# Shaping a nanobody against a GIY-YIG nuclease family protein

A lone tryptophan stands out among the mostly smaller residues of one patch on a GIY-YIG nuclease family protein from a Gammaproteobacteria bacterium. That protein was the target for a nanobody, varied one trial at a time, with each variant compared against the best design so far, called the parent. All structures here were modelled, so every effect on binding is a prediction and not a measurement.

Target sequence: MDAGTVANTVNWGVHAFYVLSMEADWNDEPGVYIFAGIQADALWHAYYVGSTESFKARLQDHEHWLPACRLGASHVHALVVPLQAEREQIEQELIATYRPYLNTQPGWSAPVSTE

Starting nanobody: QVQLVEYGGGSVQAGGYLRLSCVASGSISNIEIMGWYRQAPGKERELVASILSNGNTYYADSVKGRFTISRDNAKNTVYLQMNSLKPEDTAVYYCAATGFYDIPRTYWGQGTQVTVSS

Here is the predicted structure of the unmutated complex.
């Protein structure tokens, strides 16, 4: 029985994302990223999906990382996507498909009234 | 390297109970998920129950209300209390532990046989 191995990539939709630590030495590549964790059901769950012109610039101090970790995130899944229109399309497709908590409207306490 | 040793398997009559335990040792500081899988002859291995370090649990639908998972973090031990056992619960039960490194890694025990006679 083989033990101790999980794949280097995870499919989200039709796209294969690399699994990395948030502490990875991120470079200036553009792409789509997912704050993800394995829940007790042994499946990867997405807590936040974003896109960026630079992983290095964006992931250094990301405001959703600690909230995602409190929900269950442990890793960043990343895919390099050089074209802005393509990474925005992938980001929106993944948000629509997987409904990550931090990308969707949280449970409402009260909306702001407009006149 | 993580080692997992299961205890508590055996044979019981339907309606009976067993308690499995699994002790983790080795480089265990990154272990965040512990749980139990089972594999019956001719079937794929399936997740039975798991527990995260924060106490969150999962149970397969087929065992909800009958099985209880618990964890003693000081002893690095996970327990599976199996009540109201059915012949369909007959399988080899494997302890599993997942560590959060740069890539998550899952470690497996050697398995313990549970046999439930009708």
């Amino acid at each position: 029985m083989d033990a101790g191995t999980v794949a280097n990539t995870v499919n989200w939709g039709v796209h294969a994302f690399y699994v990395l630590s948030m502490e990875a030495d991120w470079n200036d590549e553009p792409g789509v990223y997912i704050f993800a964790g394995i829940q007790a059901d042994a499946l990867w769950h997405a807590y936040y999906v974003g896109s960026t012109e630079s992983f290095k610039a964006r992931l250094q101090d990301h405001e959703h990382w600690l909230p995602a970790c409190r929900l269950g995130a442990s890793h960043v899944h990343a895919l390099v996507v050089p074209l802005q229109a393509e990474r925005e399309q992938i980001e929106q497709e993944l948000i629509a498909t997987y409904r990550p908590y931090l990308n969707t409207q949280p449970g409402w306490s009260a909306p702001v009234s407009t006149e | 390297q993580v080692q997992l040793v299961e205890y508590g398997g055996g044979s019981v009559q339907a309606g009976g109970y067993l308690r499995l335990s699994c002790v983790a040792s080795g480089s265990i500081s990154n272990i965040e998920i512990m749980g139990w899988y089972r594999q019956a002859p001719g079937k794929e291995r399936e997740l039975v129950a798991s527990i995260l370090s924060n106490g969150n649990t999962y149970y397969a639908d087929s065992v909800k209300g009958r099985f209880t998972i618990s964890r003693d973090n000081a002893k690095n031990t996970v327990y599976l209390q199996m009540n109201s056992l059915k012949p369909e619960d007959t399988a080899v039960y494997y302890c599993a532990a997942t560590g959060f490194y740069d890539i998550p890694r899952t470690y497996w025990g050697q398995g313990t046989q549970v046999t439930v006679s009708s």

Numbering runs sequentially along each chain, not by an antibody scheme. Substitutions are always in the binder, which began without a reliable placement on the target.

## Trial 1: T106→R

T106, in the binder's CDR3 loop, had no known partners in the starting design. The T106→R variant was predicted to be a weaker binder than the parent. Its placement was just as uncertain, so no contact explains the decline.

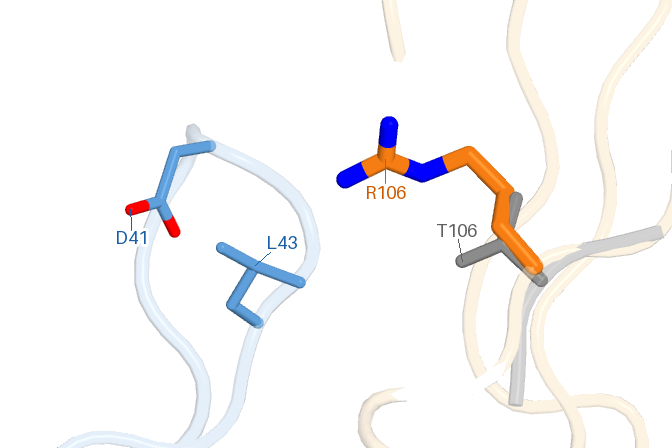
T106→R near target D41 and L43, with the old binder laid onto the new pose, the old side chain gray, the new one orange and target residues blue. Each close-up shows one of several predicted models, with close polar atoms joined by dashes; some don't hold up in repeat predictions, and the text doesn't count them.

## Trial 2: R105→Y

Next door in CDR3, R105 also lacked any defined contact. With R105→Y, predicted binding improved, and the variant became the parent. The binder now had a credible pose, with Y105 resting against target T5. A neutral ring probably suits the target's uncharged N-terminal stretch better than a flexible, charged arginine.

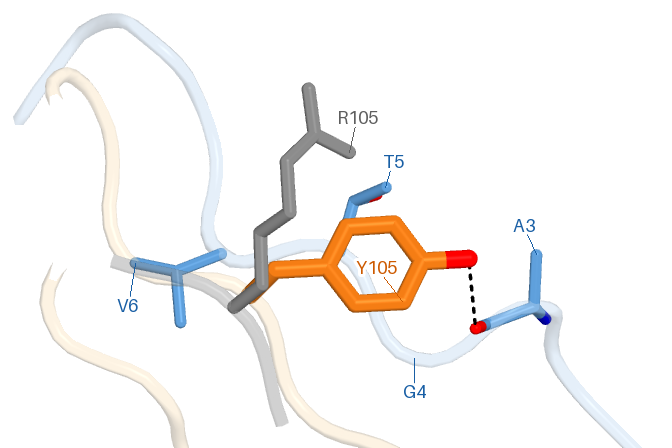
R105→Y beside target A3, G4, T5 and V6.

## Trial 3: T98→I/Y101→L

In CDR3, T98 made no consistent contact, while Y101 hydrogen-bonded through its backbone to target H75. The outcome of T98→I/Y101→L was a large loss of predicted binding. The model could no longer place the binder reliably. Leucine can make the same backbone bond, so either substitution may instead have disturbed the loop's shape.

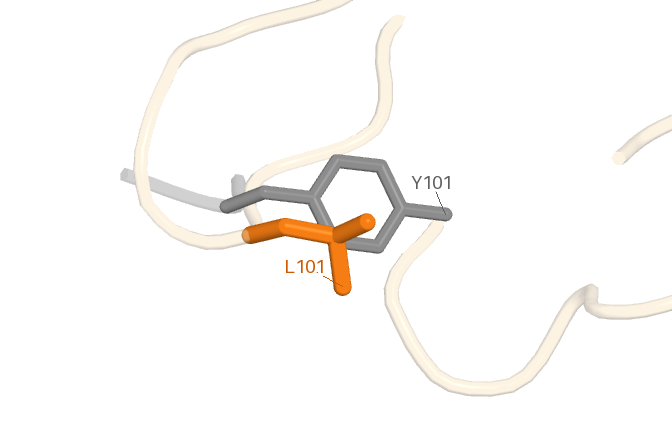
Y101→L, with no target residue close enough to draw.

## Trial 4: D102→L/P104→D

Binder D102 grazed target V19, L20, S21 and H75, and P104 nestled against target V6, I38, W44 and H75. When D102→L/P104→D was made, predicted binding went down sharply, and the pose became uncertain. Trading a rigid proline for a charge among largely nonpolar partners looks costly, although D102→L may share the blame.

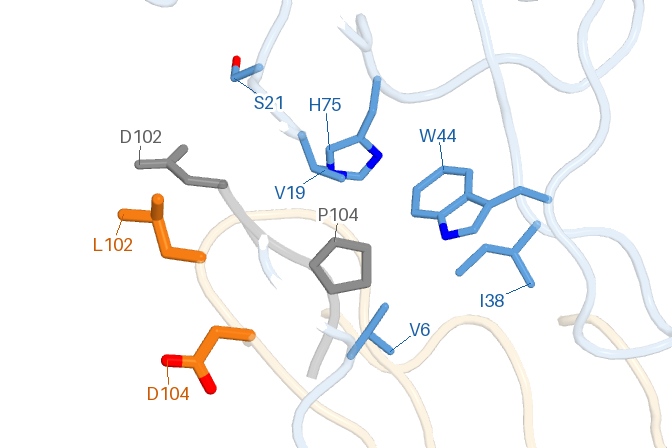
D102→L/P104→D laid onto the earlier pose, with target V6, V19, S21, I38, W44 and H75.

## Trial 5: I103→Y/Y105→R

In CDR3, I103 leaned on target N8 and Y105 on target T5. Incorporating I103→Y/Y105→R greatly reduced predicted affinity. No dependable pose remained. The pair removed the helpful tyrosine at 105 and added bulk at 103, and their effects cannot be separated here.

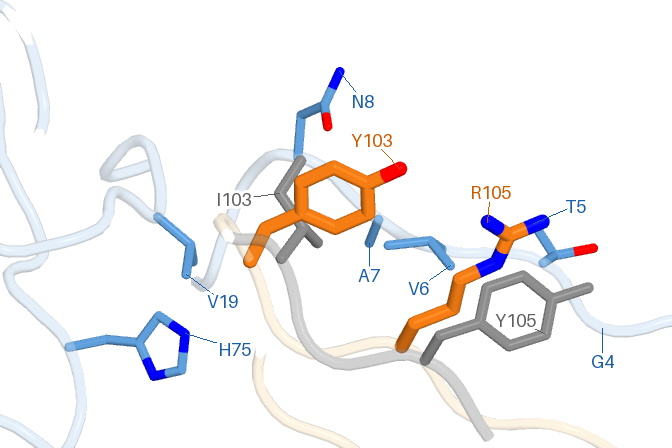
I103→Y/Y105→R with target G4 through N8, V19 and H75.

## Trial 6: I103→V

I103→V trimmed one carbon from the binder side chain touching target N8. It was unfavorable for predicted binding, and the model lost its grip on the pose. In this parent, the interface may have been too marginal to tolerate even a small loss of packing.

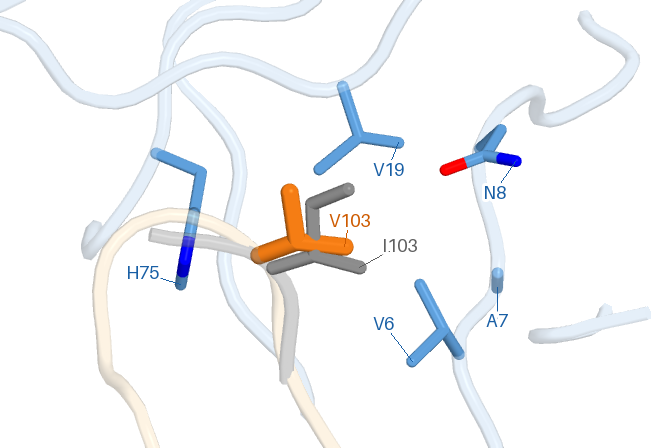
I103→V near target V6, A7, N8, V19 and H75.

## Trial 7: I103→T

I103→T gave the same neighbor of target N8 a valine-like shape with a hydroxyl. This variant was predicted to be a far weaker binder than the parent and had no settled placement. The drop exceeded valine's, suggesting that the position prefers a nonpolar side chain, even beside an asparagine.

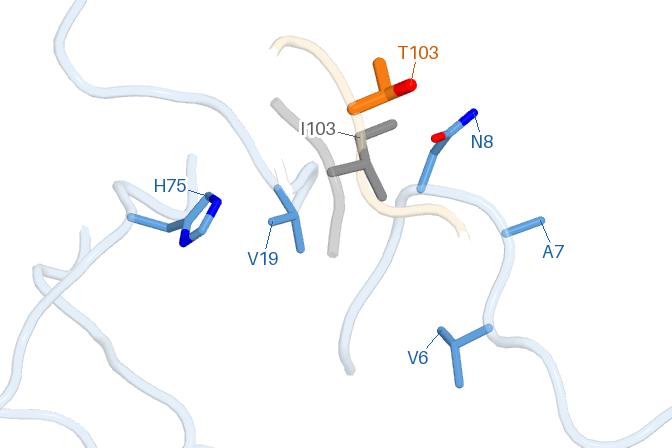
I103→T near target V6, A7, N8, V19 and H75.

## Trial 8: I33→L/I103→V

I33, in CDR1, touched target I38, while I103 lay against target N8. With I33→L/I103→V, predicted binding improved greatly, and this variant became the parent.

L33 now met target A40 and A42, and V103 kept the N8 contact. Binder L52 gained contact with target Q39, while binder F100 let go of target S74 and H75. Since I103→V alone had hurt, the difference lay in I33→L, though whether it needed the valine is unknown. Leucine branches farther from the backbone than isoleucine, which may let it fit over the two small alanines.

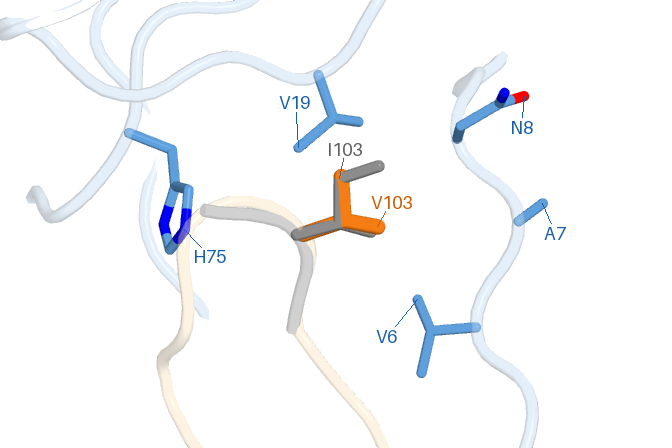
The I103→V half of the pair, with target V6, A7, N8, V19 and H75.

## Trial 9: S50→N

S50, in CDR2, hydrogen-bonded to the backbone of target A40. The outcome of S50→N was a large loss of predicted binding. N50 kept the bond and added packing against A40, but binder L33 lost target A40 and A42, and binder V103 lost target N8. The larger side chain probably crowded its neighbors out of position.

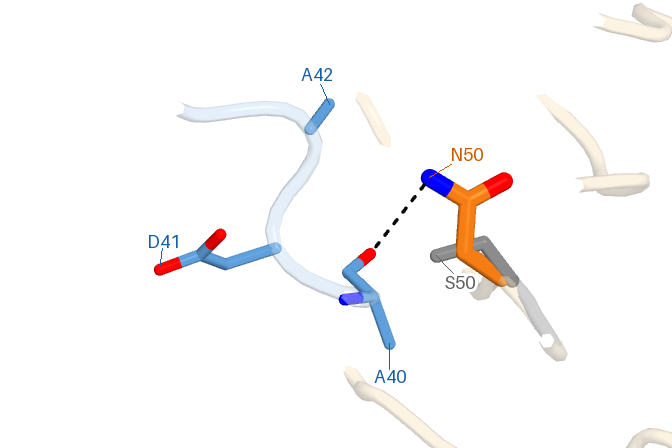
S50→N beside target A40, D41 and A42.

## Trial 10: Y105→R

In the current parent, Y105 lay along target G4 and T5 and hydrogen-bonded to the G4 backbone. When Y105→R was made, predicted binding went down. The arginine found no lasting partner. This echoed trial 2 and supports the idea that tyrosine offers a better fit to this stretch of chain.

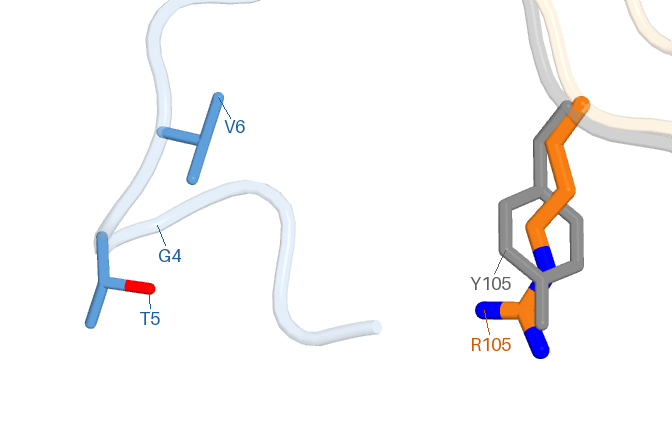
Y105→R beside target G4, T5 and V6.

## Trial 11: S50→E/P104→D

Binder S50 bonded to the target's A40 backbone, and P104 sat against target I38, W44 and H75. Incorporating S50→E/P104→D cut predicted affinity severely and left the placement unresolved. Either acid could be responsible: glutamate might crowd A40 or repel target D41, while aspartate brings charge to a largely nonpolar contact.

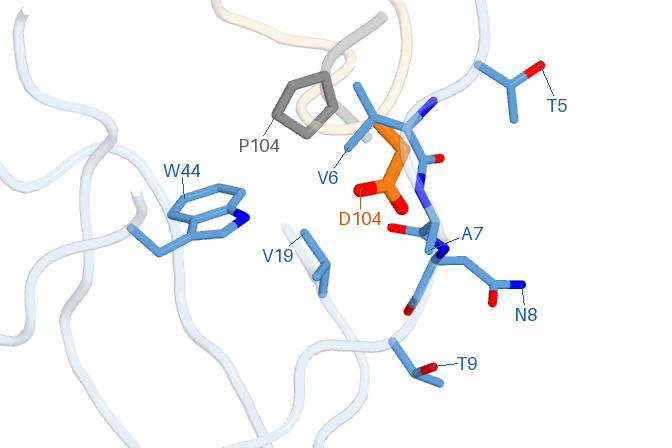
P104→D laid onto the earlier pose, with target T5 through T9, V19 and W44.

## Trial 12: Y101→D/Y105→L

Binder Y101 made its backbone bond to target H75, and Y105 engaged target G4 and T5. Y101→D/Y105→L was unfavorable for predicted binding.

D101 preserved the backbone bond, so that bond did not require tyrosine. L105 touched target G4, T5 and V6 but made no hydrogen bond. Binder Y107 picked up target G4, while V103 lost target N8. Extra packing may not have repaid the missing bond, though the new charge at 101 could also matter.

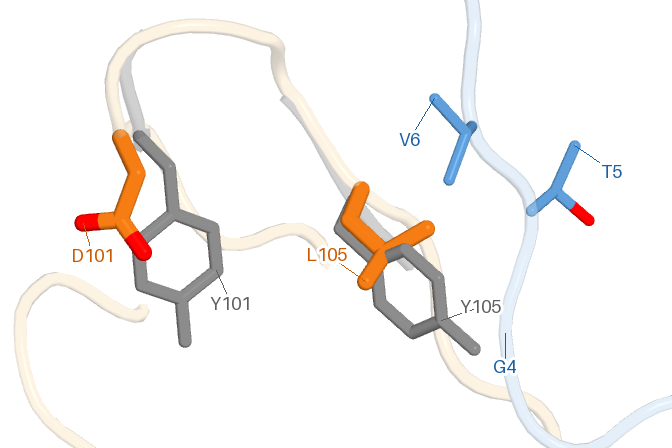
Y101→D/Y105→L with target G4, T5 and V6.

## Trial 13: Y58→P

Y58, in CDR2, covered target A40 and D41. The Y58→P variant was predicted to be a much weaker binder than the parent, with no trustworthy pose. Proline removes the broad aromatic face and constrains the backbone, and either change could unsettle the binder against this target loop.

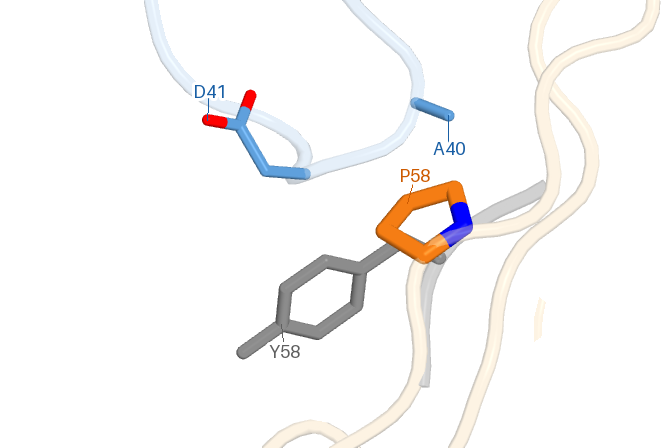
Y58→P laid onto the earlier pose, with target A40 and D41.

## Trial 14: Y58→H/Y105→T

Binder Y58 rested on target A40 and D41, and Y105 on target G4 and T5. With Y58→H/Y105→T, predicted binding declined steeply. H58 retained both partners, whereas T105 touched only G4 and made no hydrogen bond. Threonine may be too short to stand in for tyrosine, but histidine's smaller ring could have contributed too.

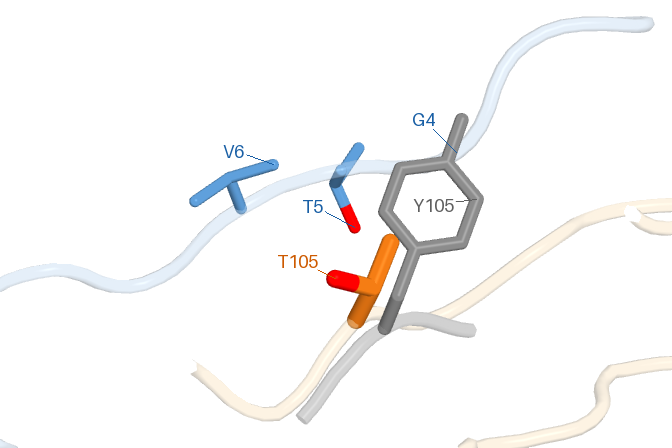
Y105→T beside target G4, T5 and V6.

## Trial 15: T106→P

T106 shared a backbone-to-backbone hydrogen bond with target G4. The outcome of T106→P was a large loss of predicted binding, and the binder could not be placed with confidence. Proline has no backbone NH and limited flexibility, so it probably pairs poorly with the target's main chain here.

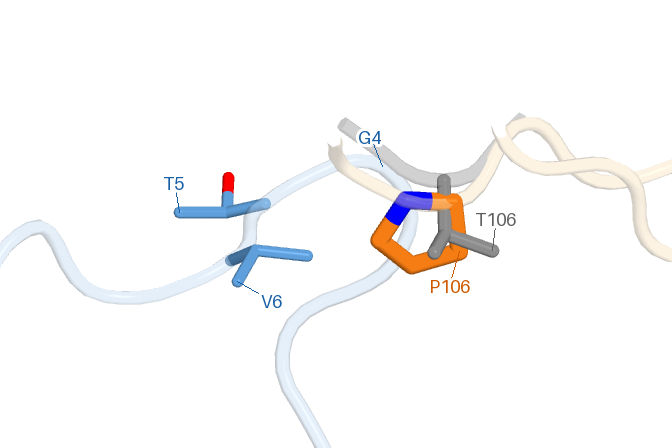
T106→P laid onto the earlier pose, with target G4, T5 and V6.

## Trial 16: T57→S/T106→S

T57, in CDR2, only brushed target A40, while T106 held its backbone bond to target G4. When T57→S/T106→S was made, predicted binding fell a long way.

S57 still brushed A40, but S106 made no stable contact. Binder V103 lost target N8 and framework W108 lost target M1, although F100 regained target S74. Threonine's branch may help hold the backbone at 106 in position, but neither substitution was tested alone.

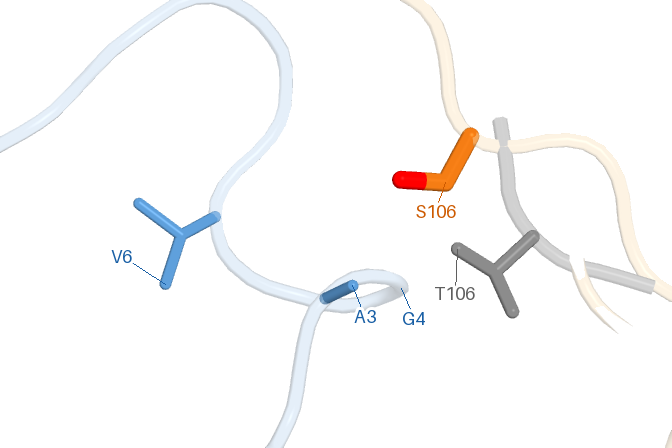
T106→S near target A3, G4 and V6.

## Trial 17: S50→H/Y58→W

Both CDR2 residues faced the same target loop, S50 bonding to the A40 backbone and Y58 lying on A40 and D41. Incorporating S50→H/Y58→W greatly reduced predicted affinity and left no clear pose. Crowding is a plausible cause, consistent with S50→N, but the tryptophan's own effect is unknown.

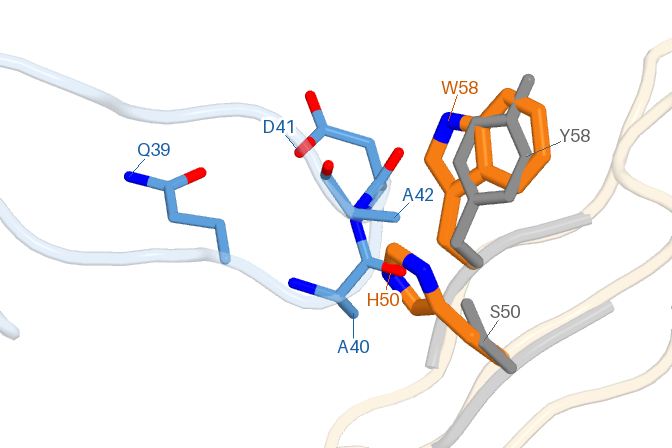
S50→H/Y58→W laid onto the earlier pose, with target Q39, A40, D41 and A42.

## Trial 18: F100→G/Y105→F

In CDR3, F100 pressed against target I38, and Y105 touched target T5 and bonded to G4. F100→G/Y105→F was strongly unfavorable for predicted binding, and the placement became unreliable. Glycine removes a hydrophobic contact and may loosen the loop, while phenylalanine lacks tyrosine's hydroxyl. Either loss could account for the result.

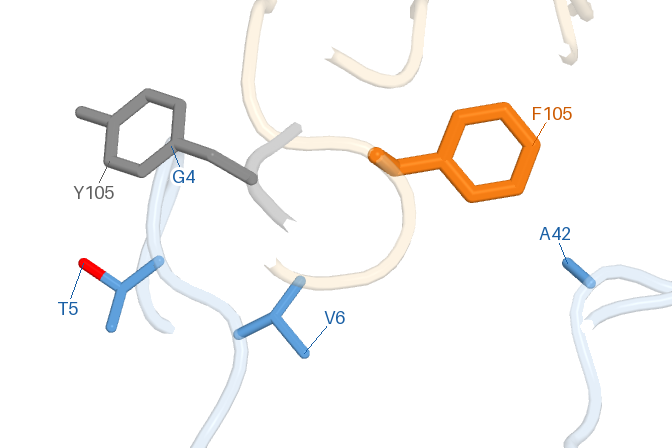
Y105→F laid onto the earlier pose, with target G4, T5, V6 and A42.

## The resulting design

The best design came from trial 8 and carried I33→L/I103→V/R105→Y. It was predicted to bind far better than the start, with a confidently modelled interface.

Final nanobody: QVQLVEYGGGSVQAGGYLRLSCVASGSISNIELMGWYRQAPGKERELVASILSNGNTYYADSVKGRFTISRDNAKNTVYLQMNSLKPEDTAVYYCAATGFYDVPYTYWGQGTQVTVSS

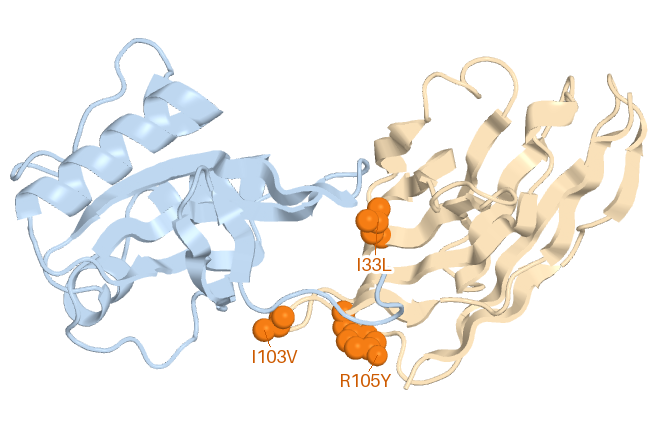
The final complex, with the target pale blue, the binder pale orange and side chains that differ from the start as orange spheres.

## What this target wants from a binder

Around target Q39 to A42, the predictions favor a close fit: leucine at binder 33 over the alanines, a small serine at 50 bonding to the A40 backbone, and tyrosine at 58 across A40 and D41. Binder L52 and framework L47 add nonpolar support.

At target I38, W44 and H75, the best model uses nonpolar F100 and P104, with backbone bonds from binder 101 and 102 to H75. The evidence for keeping these side chains comes only from paired substitutions. Beside target N8, binder 103 appears to suit an aliphatic residue, with valine favored only in the company of L33.

Along the target's N-terminus, the predictions favor tyrosine at binder 105, which offers both packing and a hydrogen bond, and threonine at 106, whose backbone pairs with G4. Framework R45 and W108 meet target M1.

They argue against enlarging binder 50, placing proline at 58 or 106, using threonine at 103 or arginine at 105, and, less directly, putting an acid at 104. Overall, they favor snug, mostly uncharged side chains and hydrogen bonds to the target's backbone.